The target is Phage-Barnase-EndoU-ColicinE5/D-RelE like nuclease 3 domain-containing protein.

Target sequence: MNKITAAGYDPLIKRDGNVFNKYGEPLADSREVAELLSVDHSRLVEDIYDLEVPDDIYFANFTPDFVREGRKFIWVFYMTHIGYDLLVRKYRKKPVRCREGVAKRDTVEGGVP

Starting minibinder sequence: SERSARRSWKRIKKFVEDYRASGKRSEAIDDAIERYRALFERYLEVYGPDNPMVNEAVRFLRQ

Predicted starting complex, target first:
């Protein structure tokens, strides 16, 4: 028996300014990610919409929300660490720091323990 | 913004169409569809009921 307790807004838990999935794992808010990456939030959101990954990967790692910010409502995303890694690859295009292979983000697939 | 709603709807629509055509039943995906519908309903509550695309999205996702 499926039970929907809120208008489809079921698995996100907001606590102490953080967002968690229904398993208690923290998700990164796109607004915080934009600040960390020093990019405009609306630009980051557009890039998430444009992310070229299969839909099953996309929807598993990026959860949209429509939230109040001041007097307006804006669209945000909550993302897993995998989602974050997919996104930052778009901005950095493999860092060119002395040698290739230093890009930590390229090991996401290999991060399965 | 309305551009963000249009961008979100386009991707959501394709995903849900593929899911419904697959014949699969997934509680997780059904729950996500309810969340997506609620997002667009909230958009209509905030900006008023007169957006044809957002109304289409709500109707489609309610199915």
């Amino acid at each position: 028996m499926n039970k929907i307790t809120a208008a489809g807004y079921d698995p996100l838990i907001k606590r102490d300014g953080n967002v968690f999935n229904k398993y208690g794992e923290p998700l990164a808010d796109s607004r915080e990610v934009a600040e960390l990456l020093s990019v405009d939030h609306s630009r980051l959101v557009e890039d998430i919409y444009d992310l070229e990954v299969p839909d099953d990967i996309y929807f598993a790692n990026f959860t949209p929300d429509f939230v109040r910010e001041g007097r307006k409502f804006i669209w945000v995303f909550y993302m897993t660490h995998i989602g974050y890694d997919l996104l930052v690859r778009k901005y950095r295009k493999k860092p060119v720091r002395c040698r290739e292979g230093v890009a930590k983000r390229d090991t996401v697939e290999g991060g399965v323990p | 913004s309305e551009r963000s709603a249009r961008r979100s709807w386009k991707r959501i629509k394709k995903f849900v169409e593929d899911y419904r055509a697959s014949g699969k039943r997934s509680e997780a995906i059904d729950d996500a569809i309810e969340r997506y519908r609620a997002l667009f309903e909230r958009y209509l509550e905030v900006y008023g009921p007169d957006n044809p695309m957002v109304n289409e999205a709500v109707r489609f996702l309610r199915q």

All structures here, and all judgments of whether a change strengthens, weakens or preserves binding, are computed rather than measured.

The R35M variant, set against the starting design, is predicted to be a roughly equivalent binder. On the binder's second helix, R35 only grazes target residues A7 through P11 and T63. Methionine settles against P11 and T63, but the added packing brings no net advantage. The starting design remains the parent, the best design so far and the basis for the next variant.

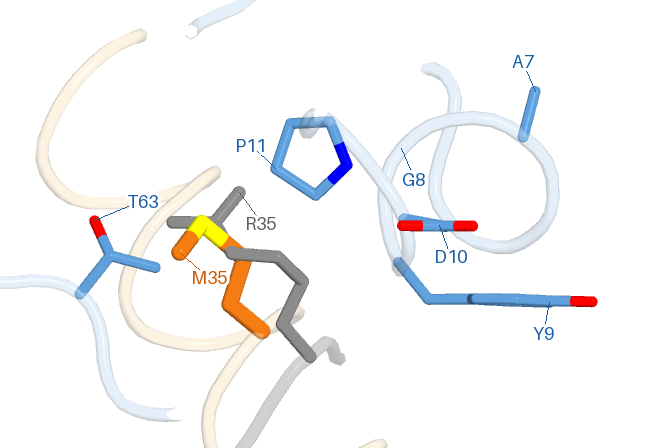
R35M near target A7 through P11 and T63, with the old side chain gray, the new one orange and target residues blue. Only one of the repeated predictions is pictured each time, with dashes for its possible hydrogen bonds; the text counts only contacts that most of the models share.

After I12W and L39N, the binder is predicted to hold the target far more loosely than the parent does. I12, on the first helix, rests on target F59, while L39, on the second, lies against P64, D65, F66 and W75. The variant cannot be placed reliably. Crowding by tryptophan and a polar amide in a largely nonpolar site are both plausible causes.

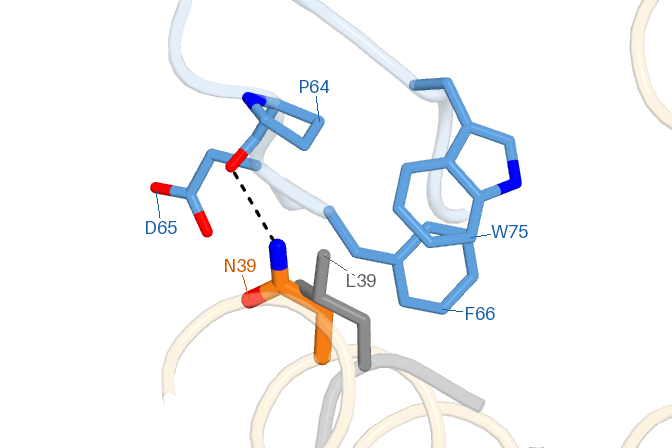
L39N with target P64, D65, F66 and W75.

When introduced into the parent, Y47F greatly improves predicted binding. On the second helix, tyrosine touches target F66, whereas phenylalanine reaches both F66 and F73. The binder also shifts, its D31 gaining a salt bridge to target K22 while its K14 and D18 lose their interactions with target D55. The hydroxyl may be unwelcome beside this aromatic patch, though the benefit could lie in the wider rearrangement. This variant becomes the parent.

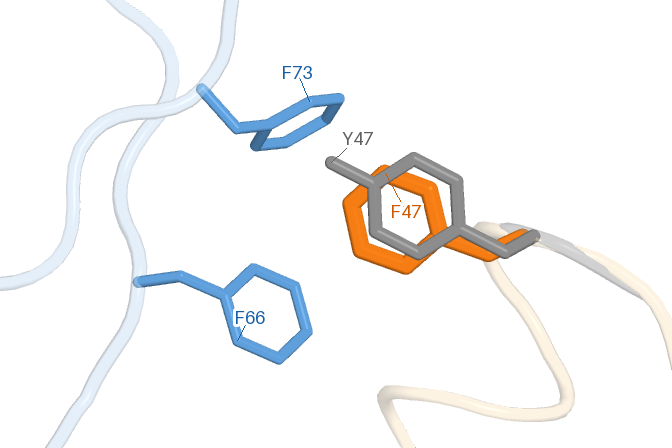
Y47F beside target F66 and F73, with the old binder superimposed on the new pose.

If F15N goes ahead, the parent is expected to remain the better binder. F15, on the first helix, covers target D55, D56 and F59. Asparagine keeps D55 and F59 but lets go of D56, and its polar amide is probably a poorer partner for the F59 ring.

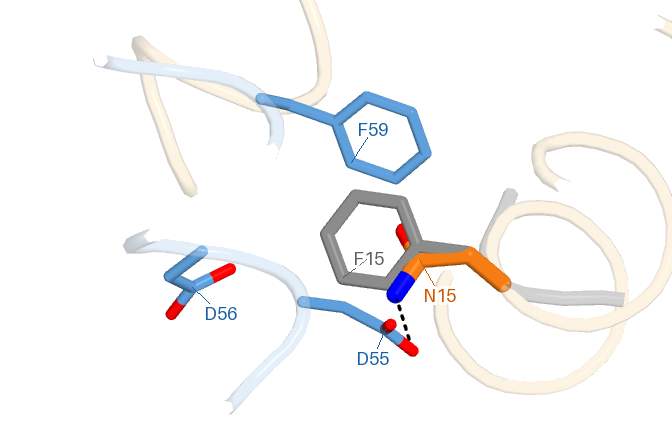
F15N with target D55, D56 and F59.

Grafting R11V and F47M onto the parent greatly loosens its modelled grip. From the first helix, R11 hydrogen bonds to the target backbone at Y49 and L51, pairs with D55 and lies along Y58 and F59. Valine retains only F59. Meanwhile M47 loses target F73, and the binder shifts. I suspect the loss of arginine's polar network, but the two changes are not separated.

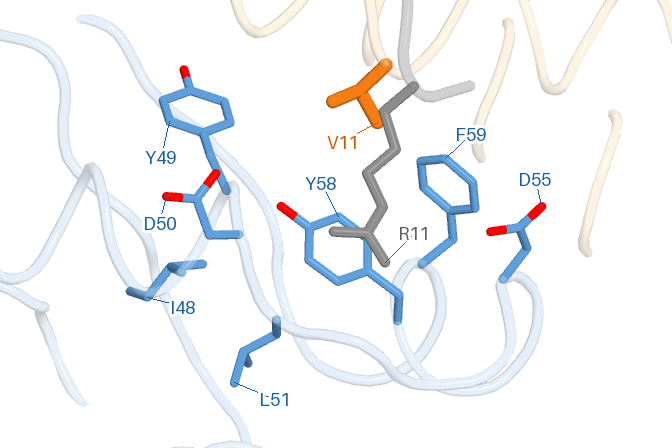
R11V among target Y49, L51, D55, Y58 and F59.

Carrying S4I, the modelled complex appears less stable than the parent's. S4, early in the first helix, makes a backbone hydrogen bond to target Y49 and touches W75. Isoleucine contacts both rings but loses that bond. Apparently neither the extra nonpolar surface nor a new backbone bond from binder S1 to W75 compensates.

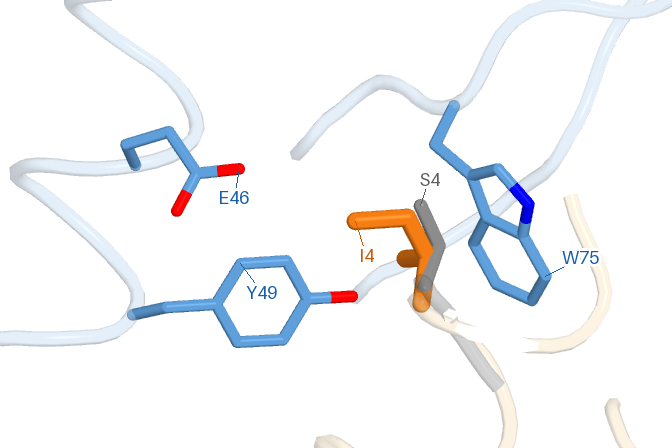
S4I near target E46, Y49 and W75.

The Y43G variant is a weaker predicted binder than the parent. Y43, on the second helix, sits against target F66 and W75, while glycine scarcely reaches F66. Its neighbours suffer too, with binder R42 losing its packing against F66 and F47 losing F73. The ring probably supports this whole cluster, and glycine may also destabilize the helix.

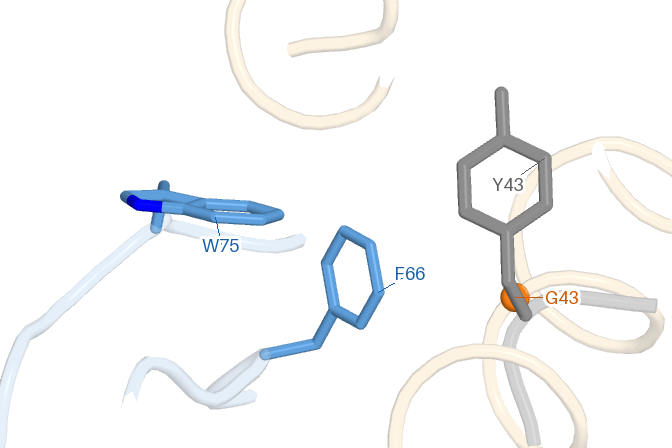
Y43G beside target F66 and W75.

After E27Y and L39W, the binder is expected to hold on far more loosely than the parent. E27, on the second helix, only brushes target Y23, and tyrosine finds no lasting partner. W39 touches the same target residues as leucine: P64, D65, F66 and W75. The contacts do not explain so large a drop, though the bulky indole may fit poorly.

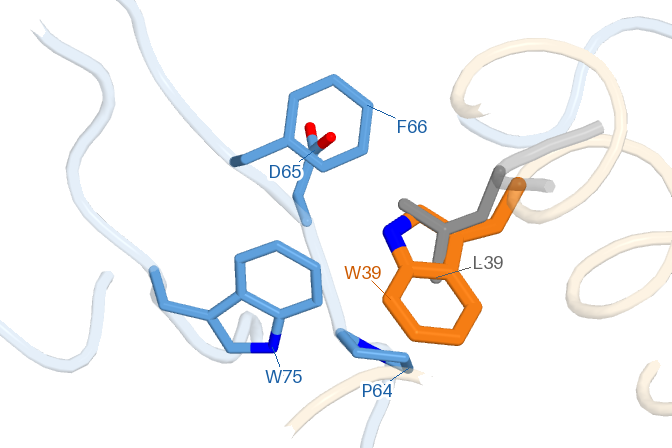
L39W with target P64, D65, F66 and W75.

Introduced together, S4H and S8P improve predicted binding. H4 keeps serine's backbone bond to target Y49 and its contact with W75, and adds a side-chain hydrogen bond to Y49. One helical turn along, proline rests against target Y49 and P64, which serine only skimmed in the parent. Either change could be responsible, and both pass into the new parent.

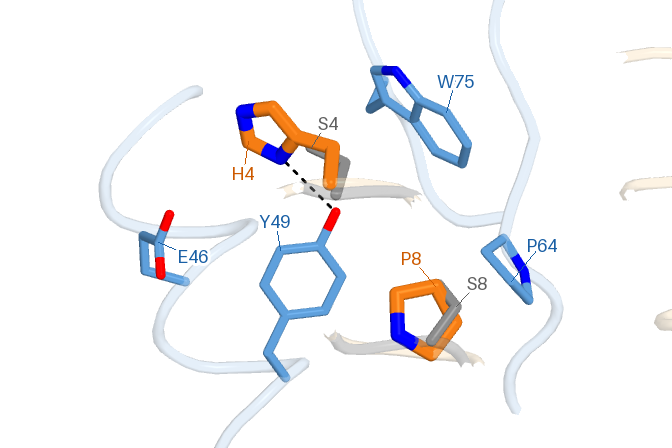
S4H and S8P near target E46, Y49, P64 and W75.

If R3K and Y36K are made, the parent is predicted to be the better binder by far. R3, on the first helix, pairs with target E46, and Y36, on the second, lies against F59 and P64. No dependable placement emerges for the variant. Lysine preserves the charge at position 3, so putting a charge on the nonpolar surface under position 36 seems the likelier problem.

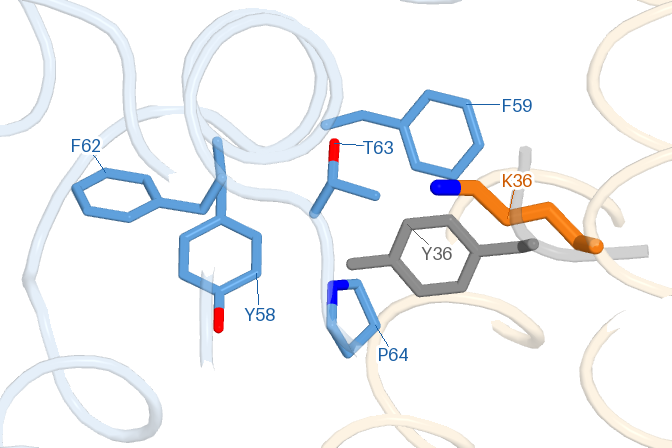
Y36K among target Y58, F59, F62, T63 and P64.

Grafting P8V and F15A onto the parent improves its predicted grip. Valine keeps target Y49 and P64, adds W75 and restores the backbone NH that proline lacks. Alanine still touches target D55 and F59, and binder A28 now meets D56 and A60, perhaps because the smaller residue allows a closer approach. The gain comes despite losses that include binder R11's salt bridge to D55 and H4's backbone bond to Y49. Both changes are carried forward, their separate contributions unknown.

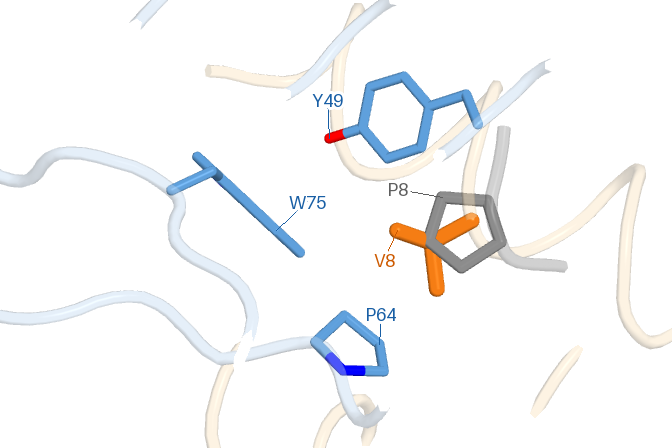
P8V with target Y49, P64 and W75.

With L39R and V46F, the computed complex appears far less stable than the parent's. R39 gains salt bridges to target D10 and D65 but gives up leucine's contact with F66. Further along the second helix, F46 touches target F66 and F73 just as valine does. The cost of burying a charge, or crowding at position 46, may outweigh the new ion pairs.

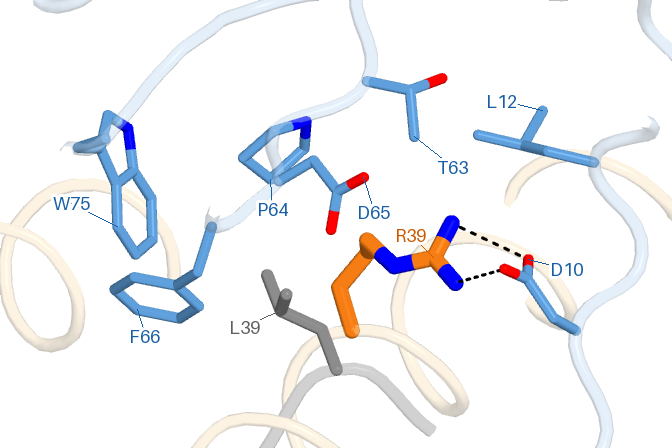
L39R among target D10, P64, D65, F66 and W75.

The variant with S1D and R3M, set against the parent, is predicted to bind more weakly. At the binder's N-terminus, aspartate turns a glancing contact with target W75 into a hydrogen bond. Methionine, however, forfeits the salt bridge to target E46, and binder H4 loses its packing against Y49. Both changes make the binder more negative, which probably suits this acidic part of the target poorly.

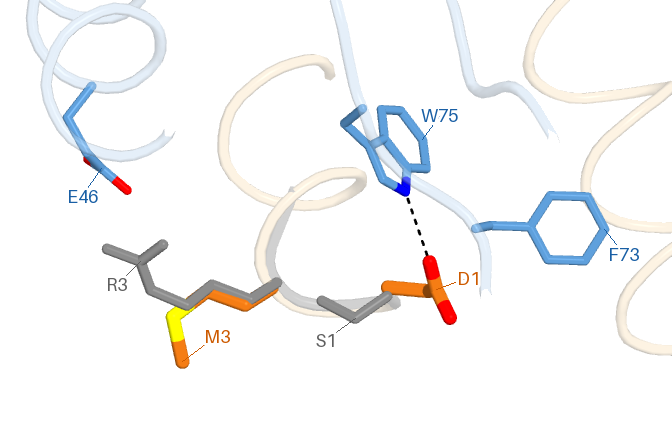
S1D and R3M near target E46, F73 and W75.

After E34D and R35K, the binder is predicted to hold on about as tightly as the parent, which is retained. On the second helix, the shorter D34 largely withdraws from target Y9. K35 keeps a hydrogen bond to target T63 and exchanges arginine's contacts with L12 and the F59 backbone for packing against P11 and T63. This stretch seems tolerant of such exchanges.

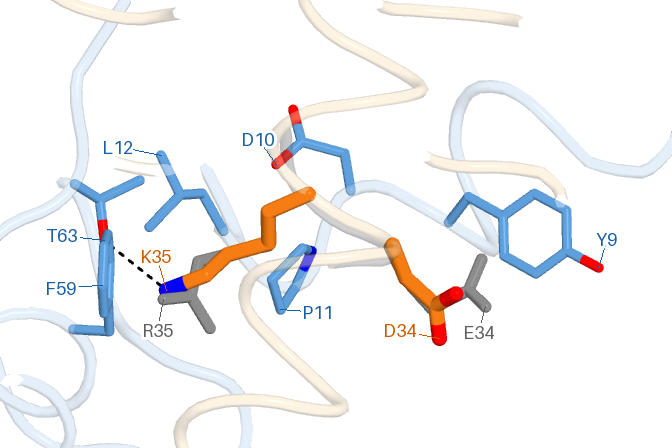
E34D and R35K with target Y9, P11, L12, F59 and T63.

When introduced into the parent, A15L and E27D impair predicted binding. Leucine keeps target F59 but loses D55, and binder A28 comes away from target D56 and A60. In this parent E27 forms a salt bridge with target K22 and a hydrogen bond with Y23, and aspartate, a methylene shorter, sustains neither. Added bulk at 15 and lost reach at 27 could both contribute.

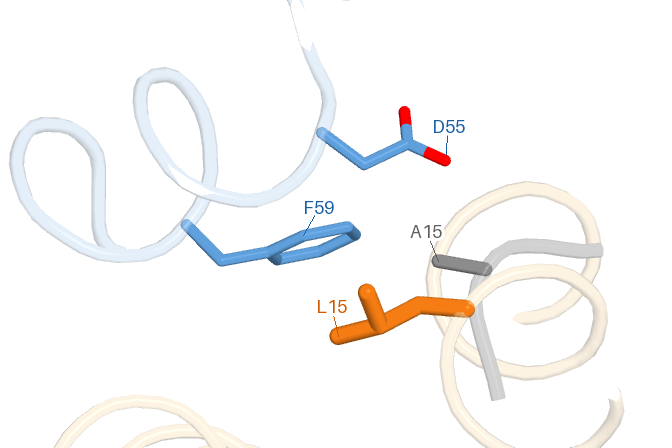
A15L beside target D55 and F59.

If R35K and F47R go ahead, the parent is expected to be roughly matched, so it stays. K35 again contacts target P11 and T63, while R47 leaves F66 and F73 without finding another steady partner. The contacts do not explain why this costs so little. It suggests that the earlier Y47F gain owed more to removing tyrosine, or to the shifted pose, than to phenylalanine's own packing.

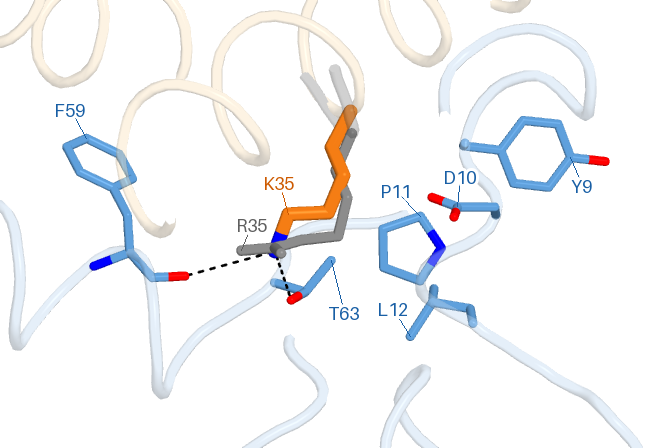
R35K with target P11, L12, F59 and T63.

Grafting R7F and A15H onto the parent loosens its computed grip. R7, on the first helix, forms salt bridges with target E46 and D50 and leans on Y49, whereas phenylalanine keeps only Y49. H15 still touches target D55 and F59, but binder A28 again loses D56 and A60. Binder R11 regains its salt bridge to D55, apparently too little to offset the lost charge, the added bulk or both.

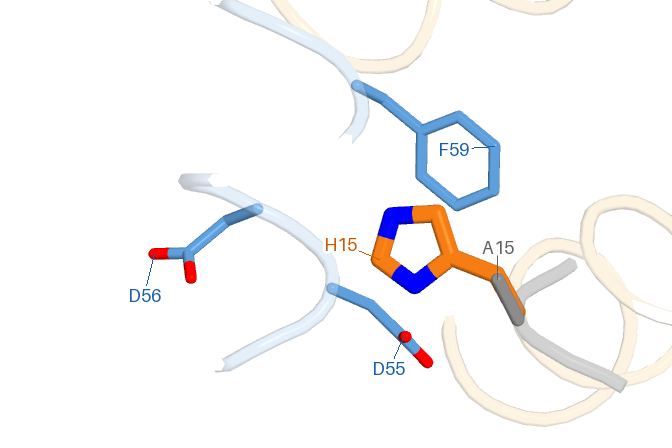
A15H with target D55, D56 and F59.

Carrying R3K and R42K, the modelled complex appears about as stable as the parent's, and neither change is kept. K3 preserves the salt bridge to target E46. On the second helix, K42 reproduces arginine's pairing with target D65, its packing and backbone hydrogen bond at F66, and its proximity to the like-charged K14. Either basic residue seems to serve, which also points toward Y36K as the trouble in the earlier pair with R3K.

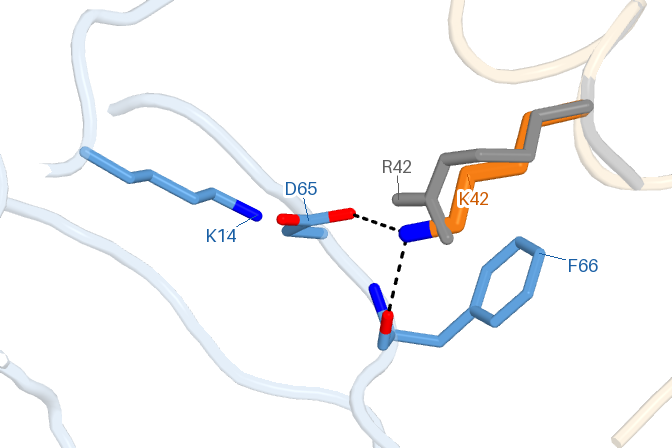
R42K near target K14, D65 and F66.

The best design overall carries S4H, S8V, F15A and Y47F, and is predicted to bind far better than the start, with a confidently modelled interface.

Final sequence: SERHARRVWKRIKKAVEDYRASGKRSEAIDDAIERYRALFERYLEVFGPDNPMVNEAVRFLRQ

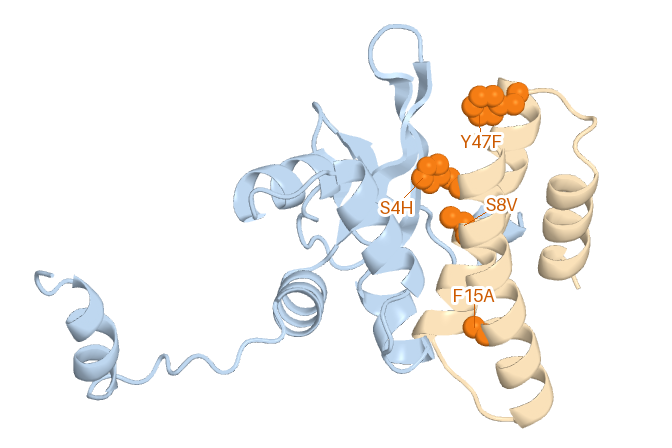
The final complex, with the target pale blue, the binder pale orange and side chains that differ from the start as orange spheres.

Against this target, the predictions favor a pair of helices that covers Y49, F59, P64, F66 and W75 with well-fitted nonpolar groups and offers basic residues to the surrounding acids. On the binder's first helix, that means arginine or lysine at 3 for target E46, arginine at 7 for E46 and D50, and arginine at 11 to reach the backbone of Y49 and L51. Histidine at 4, valine at 8, isoleucine at 12 and a small alanine at 15 complete the preferred face, although much of this evidence comes from paired changes.

On the second helix, the predictions favor Y36 over target F59 and P64, a medium-sized nonpolar L39, a positive charge at 42 for target D65, and Y43 and V46 around F66. Glutamate at 27 has the reach for target K22 and Y23. Position 35 is permissive, and 47 does better with phenylalanine than tyrosine, though arginine is tolerated in the final background. The predictions caution against glycine at 43, isoleucine at 4 and asparagine at 15 and, less directly, against enlarging A15, removing the first helix's interfacial positive charges, placing a charge at 36, or putting a polar or oversized side chain at 39.